User: The target is a DUF2007 domain-containing protein from an Armatimonadota bacterium, possibly just one domain of it, and the binder is an antibody Fv.

Target sequence: MEEDVCGQGENLVVVFRAPDEFTANIVRGLLVGEDIPVVIESRQVAMYDGALTMGEGFWGNLVVPEQYAAAAKEIIRVYQEKQPIEPDD

Starting Fv: VH: QVQLVQSGAEMKKPGASVKVSCKASGYTFTLYIMHWVRQAPGQGLEWMGWILPDYGVTNYAQKFQDWVTMTRDTSINTAYMELRLRSDDTAVYYCARFVKGRGTYFLKDWGQGTLVTVSS VL: DIQMTQSPSFLSASVGDRVTITCRASQGISNNLAWYQQKPGKAPKLLIYAASKLHRGVPSRFGGSGSGTEFTLTISSLQPEDFATYYCQQTKSDPLTFGPGTKVEIK

Predicted structure:
């Protein structure tokens, strides 16, 4: 798990709820490529004892400092618009 | 109809680099993660990393982090894996397309493999 | 990292036999498991994804089962063309890890 942006003294906001680890890493790469500090919070939700089923369709959150939230959401929106709309195999 | 066609076999010395290509057809190249997997002679499969071609985002196995570079050229639907070679890097190198179905991922389409032989 | 093991490492069986190959993960992976067939000199070929779903075009004699940490691949009636090495792979998280493989030879 990657560490958060400790010591920044700012509010962290969720900008993306990743359905799986691979999507989380893609989105993190996009944000890092635009110099947006980002942290993945994967174990805080998915590792609740006896409630692993509560994380269905949800793997983890990507969070950024509030000042970057609008830019991050726009980058993510553009990425999501490109994704194929295909049924399961 | 999906095809992944890789470049031909290479013979190299330790310390040289090799750049293996993987040309894709039959699907929208930019929208699917491409993985690289290798197999040493008589051995099992070893994951090296992946690239998403549309954005060039990569994720490398820690073992290869300082040795491999994965790139692509979206104008010719081609992914590349470049590796700085050591004596134990003799293997067949595969590209494989990562697809999601029924909530899980899998390597659906594989290239034919590229043998890289490292000899001193 | 999630370690994957397989058993047996090698088996020899007759045409028509039922064959079972076991794959075990070092931690829970739910149904994030795929099975691949590899013939000598060829790339791996997808057989099963999501632990139990047959990929299109795979003969119905192949079946998969399991969830969590223990999974099986079954060939209900072994055919001569099933001579190959079989690999499981967890697809829950990076690094994607494969089992060491099970080589199947036909008597």
């Amino acid at each position: 798990m990657e560490e958060d942006v400790c010591g920044q003294g700012e509010n962290l906001v969720v900008v993306f709820r990743a359905p799986d680890e691979f999507t989380a890493n893609i989105v993190r790469g996009l944000l890092v490529g635009e110099d947006i500090p980002v942290v993945i919070e994967s174990r805080q939700v998915a590792m609740y004892d006896g409630a692993l089923t509560m994380g269905e369709g949800f793997w983890g959150n990507l969070v950024v400092p509030e000042q970057y939230a609008a830019a991050a959401k726009e980058i993510i929106r553009v990425y999501q618009e490109k994704q194929p709309i295909e049924p399961d195999d | 109809q999906v095809q992944l066609v890789q470049s031909g076999a290479e013979m190299k010395k330790p310390g040289a680099s090799v750049k293996v290509s993987c040309k894709a057809s039959g699907y929208t190249f930019t929208l699917y993660i491409m993985h690289w997997v290798r197999q040493a002679p008589g051995q099992g499969l070893e994951w090296m990393g992946w690239i998403l071609p549309d954005y060039g985002v990569t994720n490398y196995a820690q073992k290869f982090q300082d040795w491999v570079t994965m790139t692509r050229d979206t104008s010719i639907n081609t992914a590349y894996m470049e590796l700085r070679l050591r004596s134990d890097d003799t293997a067949v190198y595969y590209c494989a397309r990562f697809v999601k179905g029924r909530g899980t991922y899998f390597l659906k389409d594989w290239g034919q493999g590229t043998l890289v032989t490292v000899s001193s | 990292d999630i370690q994957m093991t397989q058993s047996p490492s090698f088996l020899s069986a007759s045409v028509g036999d039922r064959v079972t190959i076991t794959c075990r993960a070092s931690q829970g992976i739910s149904n994030n498991l795929a099975w691949y067939q590899q013939k000598p000199g060829k790339a791996p070929k997808l057989l099963i994804y999501a632990a139990s779903k047959l990929h299109r075009g795979v003969p119905s004699r192949f079946g998969g089962s399991g969830s969590g940490t223990e999974f099986t691949l079954t060939i209900s009636s072994l055919q001569p063309e099933d001579f190959a090495t079989y690999y499981c792979q967890q697809t829950k998280s990076d690094p994607l890890t494969f089992g060491p493989g099970t080589k199947v030879e036909i008597k």

What does the site look like?

Advisor: Helices present the target's hydrophobic Phe22, Ile26, Leu30 and Tyr79, along with Glu21 and Lys82. Loops add Asp20 and an acidic tail carrying Glu86, Asp88 and Asp89. All complexes here are modeled, and the binding outcomes drawn from them are predictions, not measurements. HC and LC mark the antibody's heavy and light chains, each numbered sequentially.

User: The first round changes HC Gly101 to Lys. What happens?

Advisor: The glycine, in CDR-H3, only grazes target Asp89. The mutant is predicted to bind more tightly and becomes the parent sequence, the one on which further mutations are made. The lysine forms a salt bridge with Asp89, LC Arg56 engages the same residue, and HC Tyr32 settles against target Pro84. Having a side chain that reaches the tail probably helps.

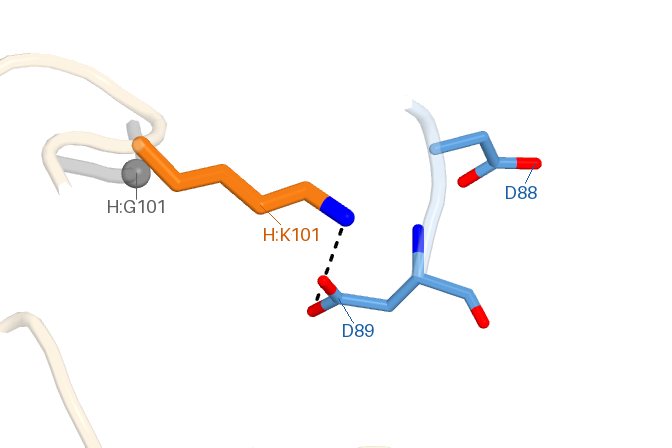
HC Gly101 to Lys near target Asp88 and Asp89, with the old residue gray, the new one orange and target residues blue. Dashes in these pictures mark polar contacts in a single prediction; the description keeps to bonds found in a majority of the models.

User: What about LC Arg56 to Lys?

Advisor: This CDR-L2 arginine lies against target Asp89 and hydrogen bonds to its backbone. Predicted binding is about the same, so the parent sequence stays. The lysine hardly reaches Asp89, which suggests those contacts add little.

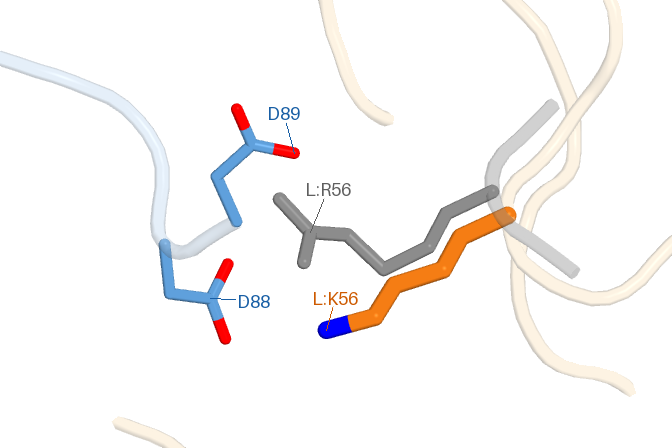
LC Arg56 to Lys, with target Asp88 and Asp89.

User: And HC Leu107 to Phe, LC Lys92 to Leu and LC Asp94 to Asn together?

Advisor: HC Leu107 has no lasting target contact. In CDR-L3, Lys92 brushes target Glu21 and Phe22, while Asp94 rests on Phe22 and hydrogen bonds through its backbone to Glu21, placing two acids close together.

This combination is predicted to bind more tightly, and all three mutations carry forward. LC Asn94 keeps the backbone bond and packs against Glu21. The other two positions gain no contacts, and LC Arg56 loses its hydrogen bond to target Asp89. Relief of charge repulsion is a plausible cause, though no mutation is tested alone.

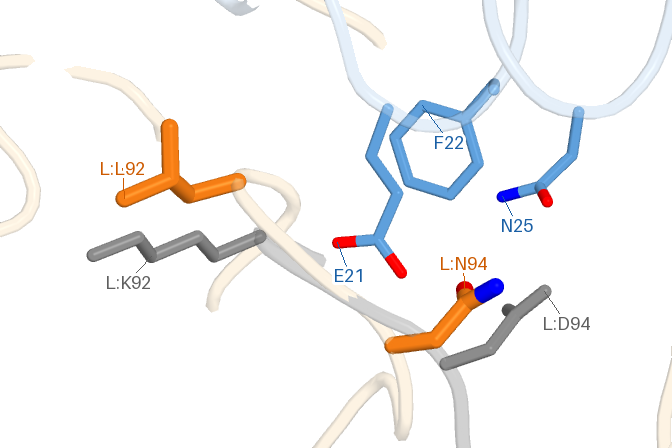
LC Asp94 to Asn and LC Lys92 to Leu, with target Glu21, Phe22 and Asn25.

User: How does HC Phe98 to Gly fare?

Advisor: This CDR-H3 ring sits against target Phe22. Without it, the Fv is predicted to bind far more weakly, and the mutation is dropped. Glycine makes no stable contact, HC Tyr105 lets go of target Asp20, and HC Tyr55 loses its hydrogen bond to target Lys82. New contacts from HC Lys101 to target Glu86 and LC Ser93 to target Glu21 do not compensate. The ring likely both buries Phe22 and supports the surrounding loops.

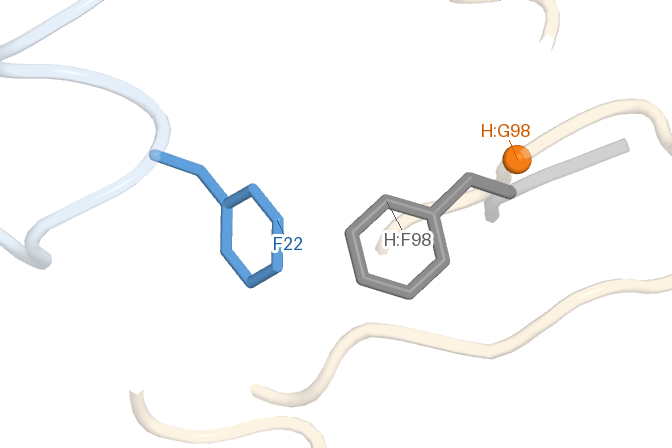
HC Phe98 to Gly beside target Phe22.

User: What comes of HC Tyr105 to Phe with LC Asn94 to Lys?

Advisor: The CDR-H3 tyrosine packs against target Asp20 and Phe22 and hydrogen bonds to Asp20, while the asparagine holds target Glu21. The pair is predicted to bind more weakly and is set aside. HC Phe105 keeps the packing but lacks the bonding hydroxyl, LC Lys94 scarcely meets Glu21 despite its opposite charge, and HC Tyr55 loses its bond to target Lys82. The missing hydrogen bonds may explain the result, with either mutation to blame.

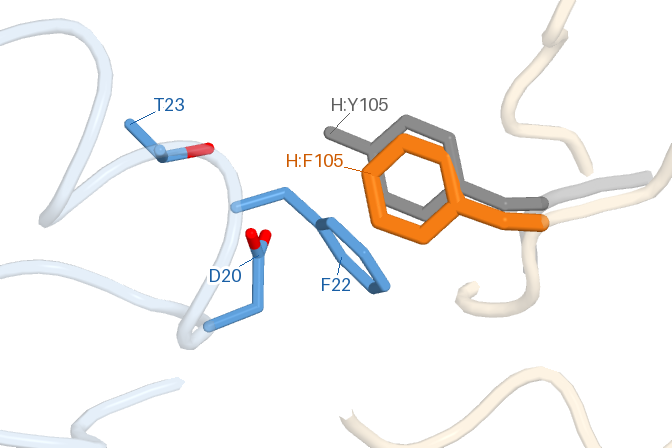
HC Tyr105 to Phe, with target Asp20, Phe22 and Thr23.

User: How about HC Lys100 to Leu with LC Leu92 to Trp?

Advisor: HC Lys100, in CDR-H3, forms a salt bridge with target Asp20, and LC Leu92 skims target Glu21 and Phe22. The parent sequence stands, as this variant is predicted to bind more weakly. HC Leu100 merely brushes target Glu86, and the tryptophan makes little contact with Phe22. Losing the salt bridge is the likely cost, although the bulky ring could contribute.

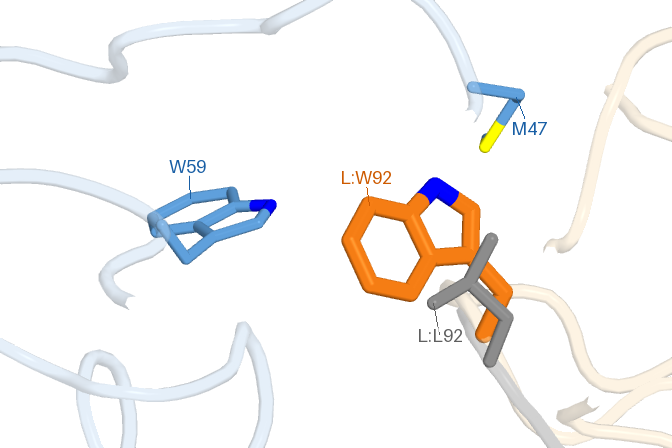
LC Leu92 to Trp, with target Met47 and Trp59.

User: The next round changes HC Leu31 to Gln and HC Lys108 to Asn. What follows?

Advisor: The CDR-H1 leucine leans on target Lys82 and Pro84, and the CDR-H3 lysine pairs with target Glu86. Little changes in predicted binding, and neither mutation is kept. HC Gln31 stays on Pro84 and hydrogen bonds to the backbone of Lys82, while HC Asn108 loses touch with the target. A gain may offset a loss, or both positions may simply be tolerant.

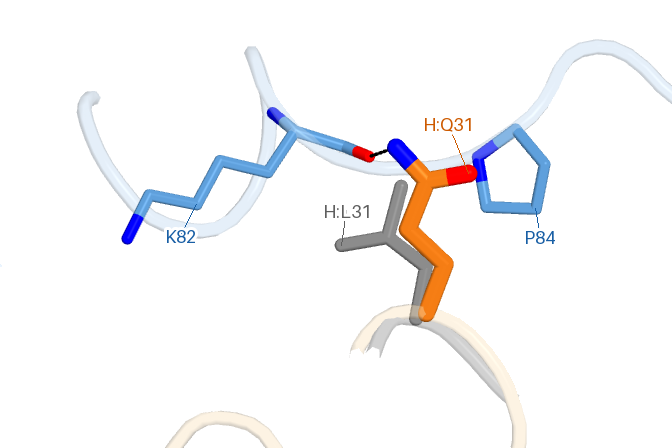
HC Leu31 to Gln near target Lys82 and Pro84.

User: What if HC Tyr105 to Phe comes with LC Leu96 to Met?

Advisor: Both original residues touch target Phe22, and the tyrosine also bonds to target Asp20. The resulting Fv is predicted to bind more weakly and is not retained. Both replacements preserve the packing, but the hydrogen bond disappears. Two rounds with HC Phe105 now point to a useful hydroxyl, though each includes another mutation.

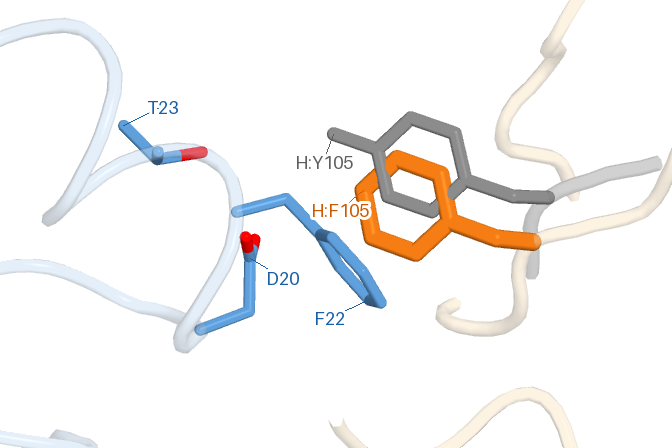
Target Asp20, Phe22 and Thr23 around HC Tyr105 to Phe.

User: What does HC Lys108 to Arg do?

Advisor: The lysine makes a salt bridge with target Glu86. With arginine, the Fv is predicted to bind about as tightly, leaving the parent sequence in place. The arginine hydrogen bonds to the backbone of target Asp89 instead, so that particular salt bridge appears dispensable.

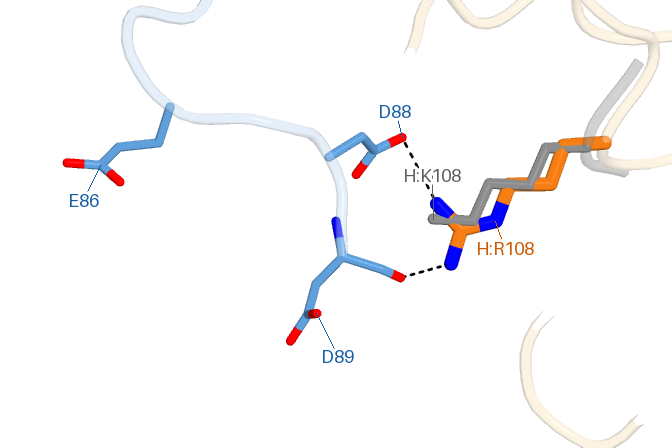
HC Lys108 to Arg, with target Glu86, Asp88 and Asp89.

User: And LC Arg56 to Asn with LC Thr91 to Pro?

Advisor: The arginine rests on target Asp89, and the CDR-L3 threonine grazes target Phe22. The prediction is essentially level, so both mutations are left behind. LC Asn56 only skims Asp89, LC Pro91 remains marginal, and HC Trp50 picks up contact with Phe22. Neither original side chain seems essential.

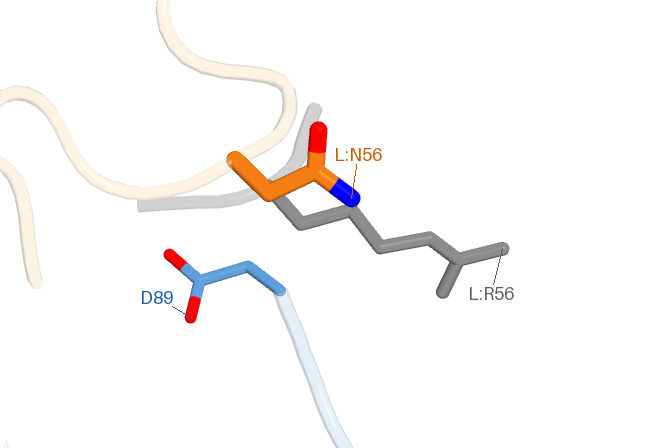
LC Arg56 to Asn beside target Asp89.

User: What about HC Lys100 to Thr, LC Ser93 to His and LC Asn94 to Asp?

Advisor: The lysine pairs with target Asp20, the serine lightly touches target Glu21 and Phe22, and the asparagine's backbone bonds to Glu21. This triple mutant is predicted to bind more weakly and is discarded. LC His93 gains a hydrogen bond to Glu21, but HC Thr100 gives up the salt bridge. LC Asp94 packs against Phe22, loses the backbone bond and returns a negative charge beside Glu21. Both charge changes plausibly hurt, but their shares cannot be separated.

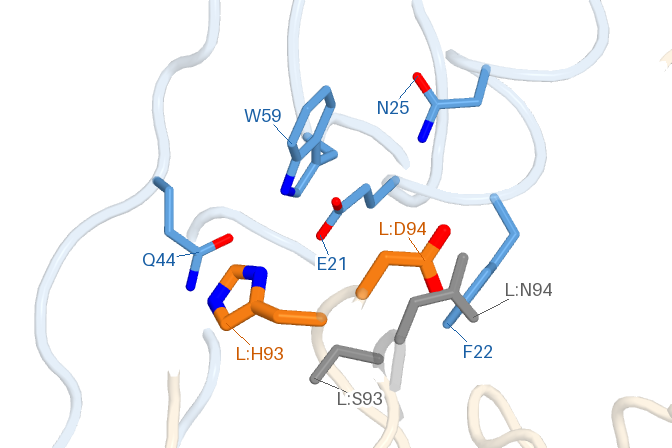
LC Asn94 to Asp and LC Ser93 to His, with target Glu21, Phe22, Asn25, Gln44 and Trp59.

User: How do HC Ile33 to Leu and LC Pro95 to Ser fare?

Advisor: The CDR-H1 isoleucine lies against target Ile26, while the CDR-L3 proline has no persistent contact. Together the mutations give an Fv that is predicted to bind more tightly, and it becomes the parent sequence. HC Leu33 still meets Ile26, LC Ser95 stays off the target, and HC Leu52 eases away from Ile26. These contacts do not explain the gain, which might reflect side-chain fit or loop flexibility.

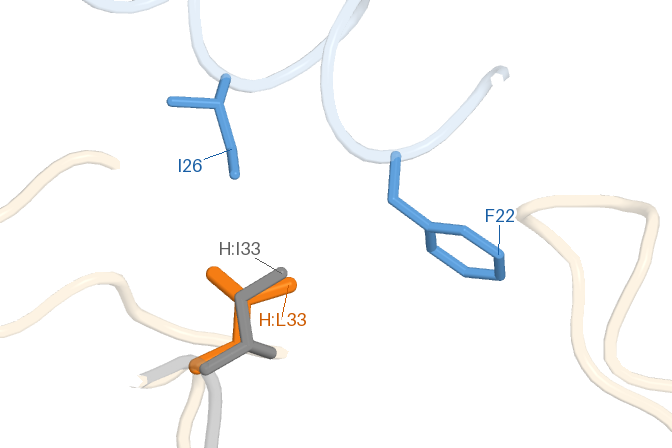
HC Ile33 to Leu, with target Phe22 and Ile26.

User: What happens with HC Lys101 to Asn?

Advisor: The lysine forms a salt bridge with target Asp89. Predicted binding holds roughly steady, and lysine stays. The asparagine lightly contacts the target's tail from Glu86 through Asp89. The earlier advantage over glycine may therefore come from a polar side chain or a less flexible backbone, more than from charge.

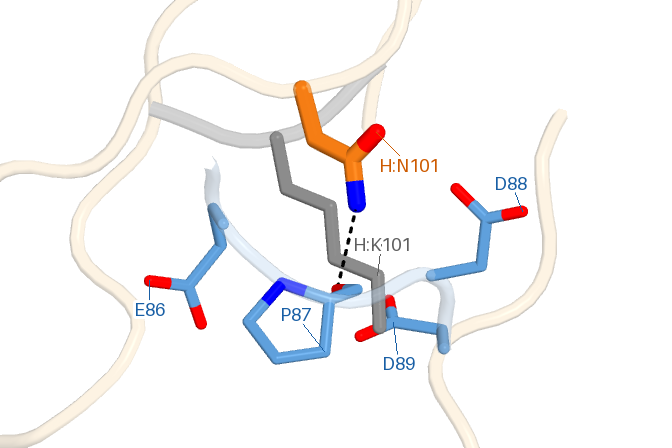
HC Lys101 to Asn, with target Glu86, Pro87, Asp88 and Asp89.

User: And HC Leu52 to Tyr with HC Lys108 to Asp?

Advisor: The CDR-H2 leucine now just brushes target Ile26 and Tyr79, and the lysine hardly reaches target Glu86. No clear difference in binding is predicted, so the pair is not adopted. HC Tyr52 packs against Ile26 and Tyr79 and hydrogen bonds to target Gln83, while HC Asp108 makes no stable contact. Either the added contacts are worth little, or an acid near the acidic tail cancels them.

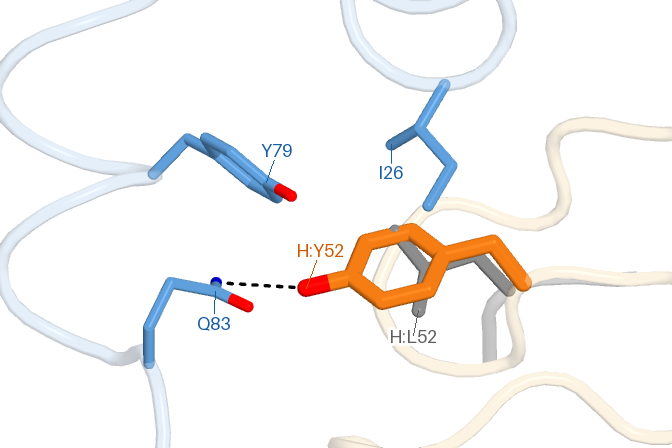
HC Leu52 to Tyr, with target Ile26, Tyr79 and Gln83.

User: What about HC Leu31 to Arg with HC Tyr32 to His?

Advisor: The leucine contacts target Lys82 and Pro84, and the tyrosine touches Pro84 and hydrogen bonds to target Glu86. This variant is predicted to bind much like the parent sequence, which is retained. HC Arg31 keeps Pro84 and bonds to the backbone of Lys82, while HC His32 disengages. HC Tyr55 trades its Lys82 bond for packing against target Tyr79, and HC Tyr105 loses a hydrogen bond to target Thr23. This region seems to accept alternative arrangements.

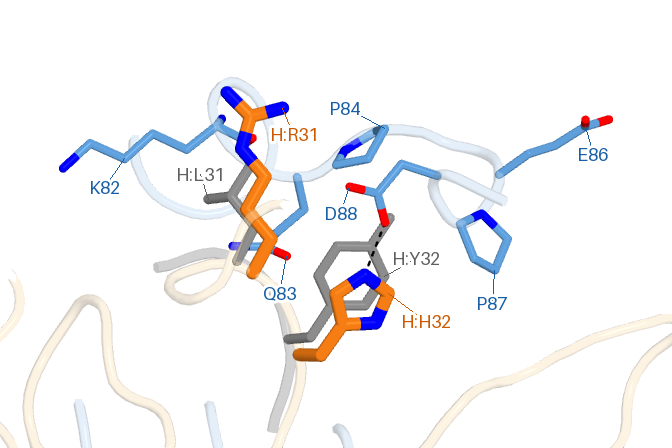
HC Leu31 to Arg and HC Tyr32 to His, with target residues including Lys82, Pro84 and Glu86.

User: Which design comes out best overall?

Advisor: It carries HC Ile33 to Leu, Gly101 to Lys and Leu107 to Phe, plus LC Lys92 to Leu, Asp94 to Asn and Pro95 to Ser. It is predicted to bind far more tightly than the starting Fv, and its interface is modeled with confidence.

Final Fv: VH: QVQLVQSGAEMKKPGASVKVSCKASGYTFTLYLMHWVRQAPGQGLEWMGWILPDYGVTNYAQKFQDWVTMTRDTSINTAYMELRLRSDDTAVYYCARFVKKRGTYFFKDWGQGTLVTVSS VL: DIQMTQSPSFLSASVGDRVTITCRASQGISNNLAWYQQKPGKAPKLLIYAASKLHRGVPSRFGGSGSGTEFTLTISSLQPEDFATYYCQQTLSNSLTFGPGTKVEIK

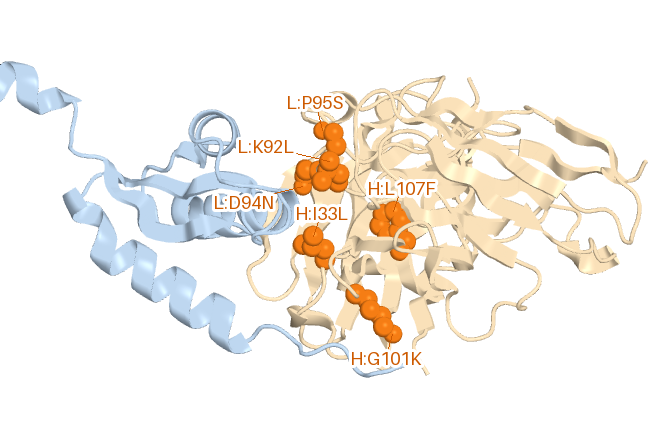
The final complex, with the target pale blue, the binder pale orange and side chains that differ from the start as orange spheres.

User: So what does this target want from a binder?

Advisor: The predictions favor hydrophobic cover for its helical face. HC Phe98, HC Tyr105 and LC Leu96 surround target Phe22, with the clearest evidence supporting the large ring at HC 98. HC Leu33 and Trp50 cover target Ile26, and HC Tyr55 and Val57 cover target Leu30.

Around that patch, they favor HC Lys100 and the hydroxyl of HC Tyr105 at target Asp20, and neutral LC Asn94 beside target Glu21, although this evidence comes from combined mutations. HC Asp54 pairs with target Lys82 but is untested. The acidic tail is less demanding: lysine or asparagine serves at HC 101, and HC 108 and LC 56 tolerate substitutions.

The changes to avoid, by these predictions, are glycine at HC 98 above all, glycine at HC 101, removing either polar contact with target Asp20, and probably a charged side chain at LC 94.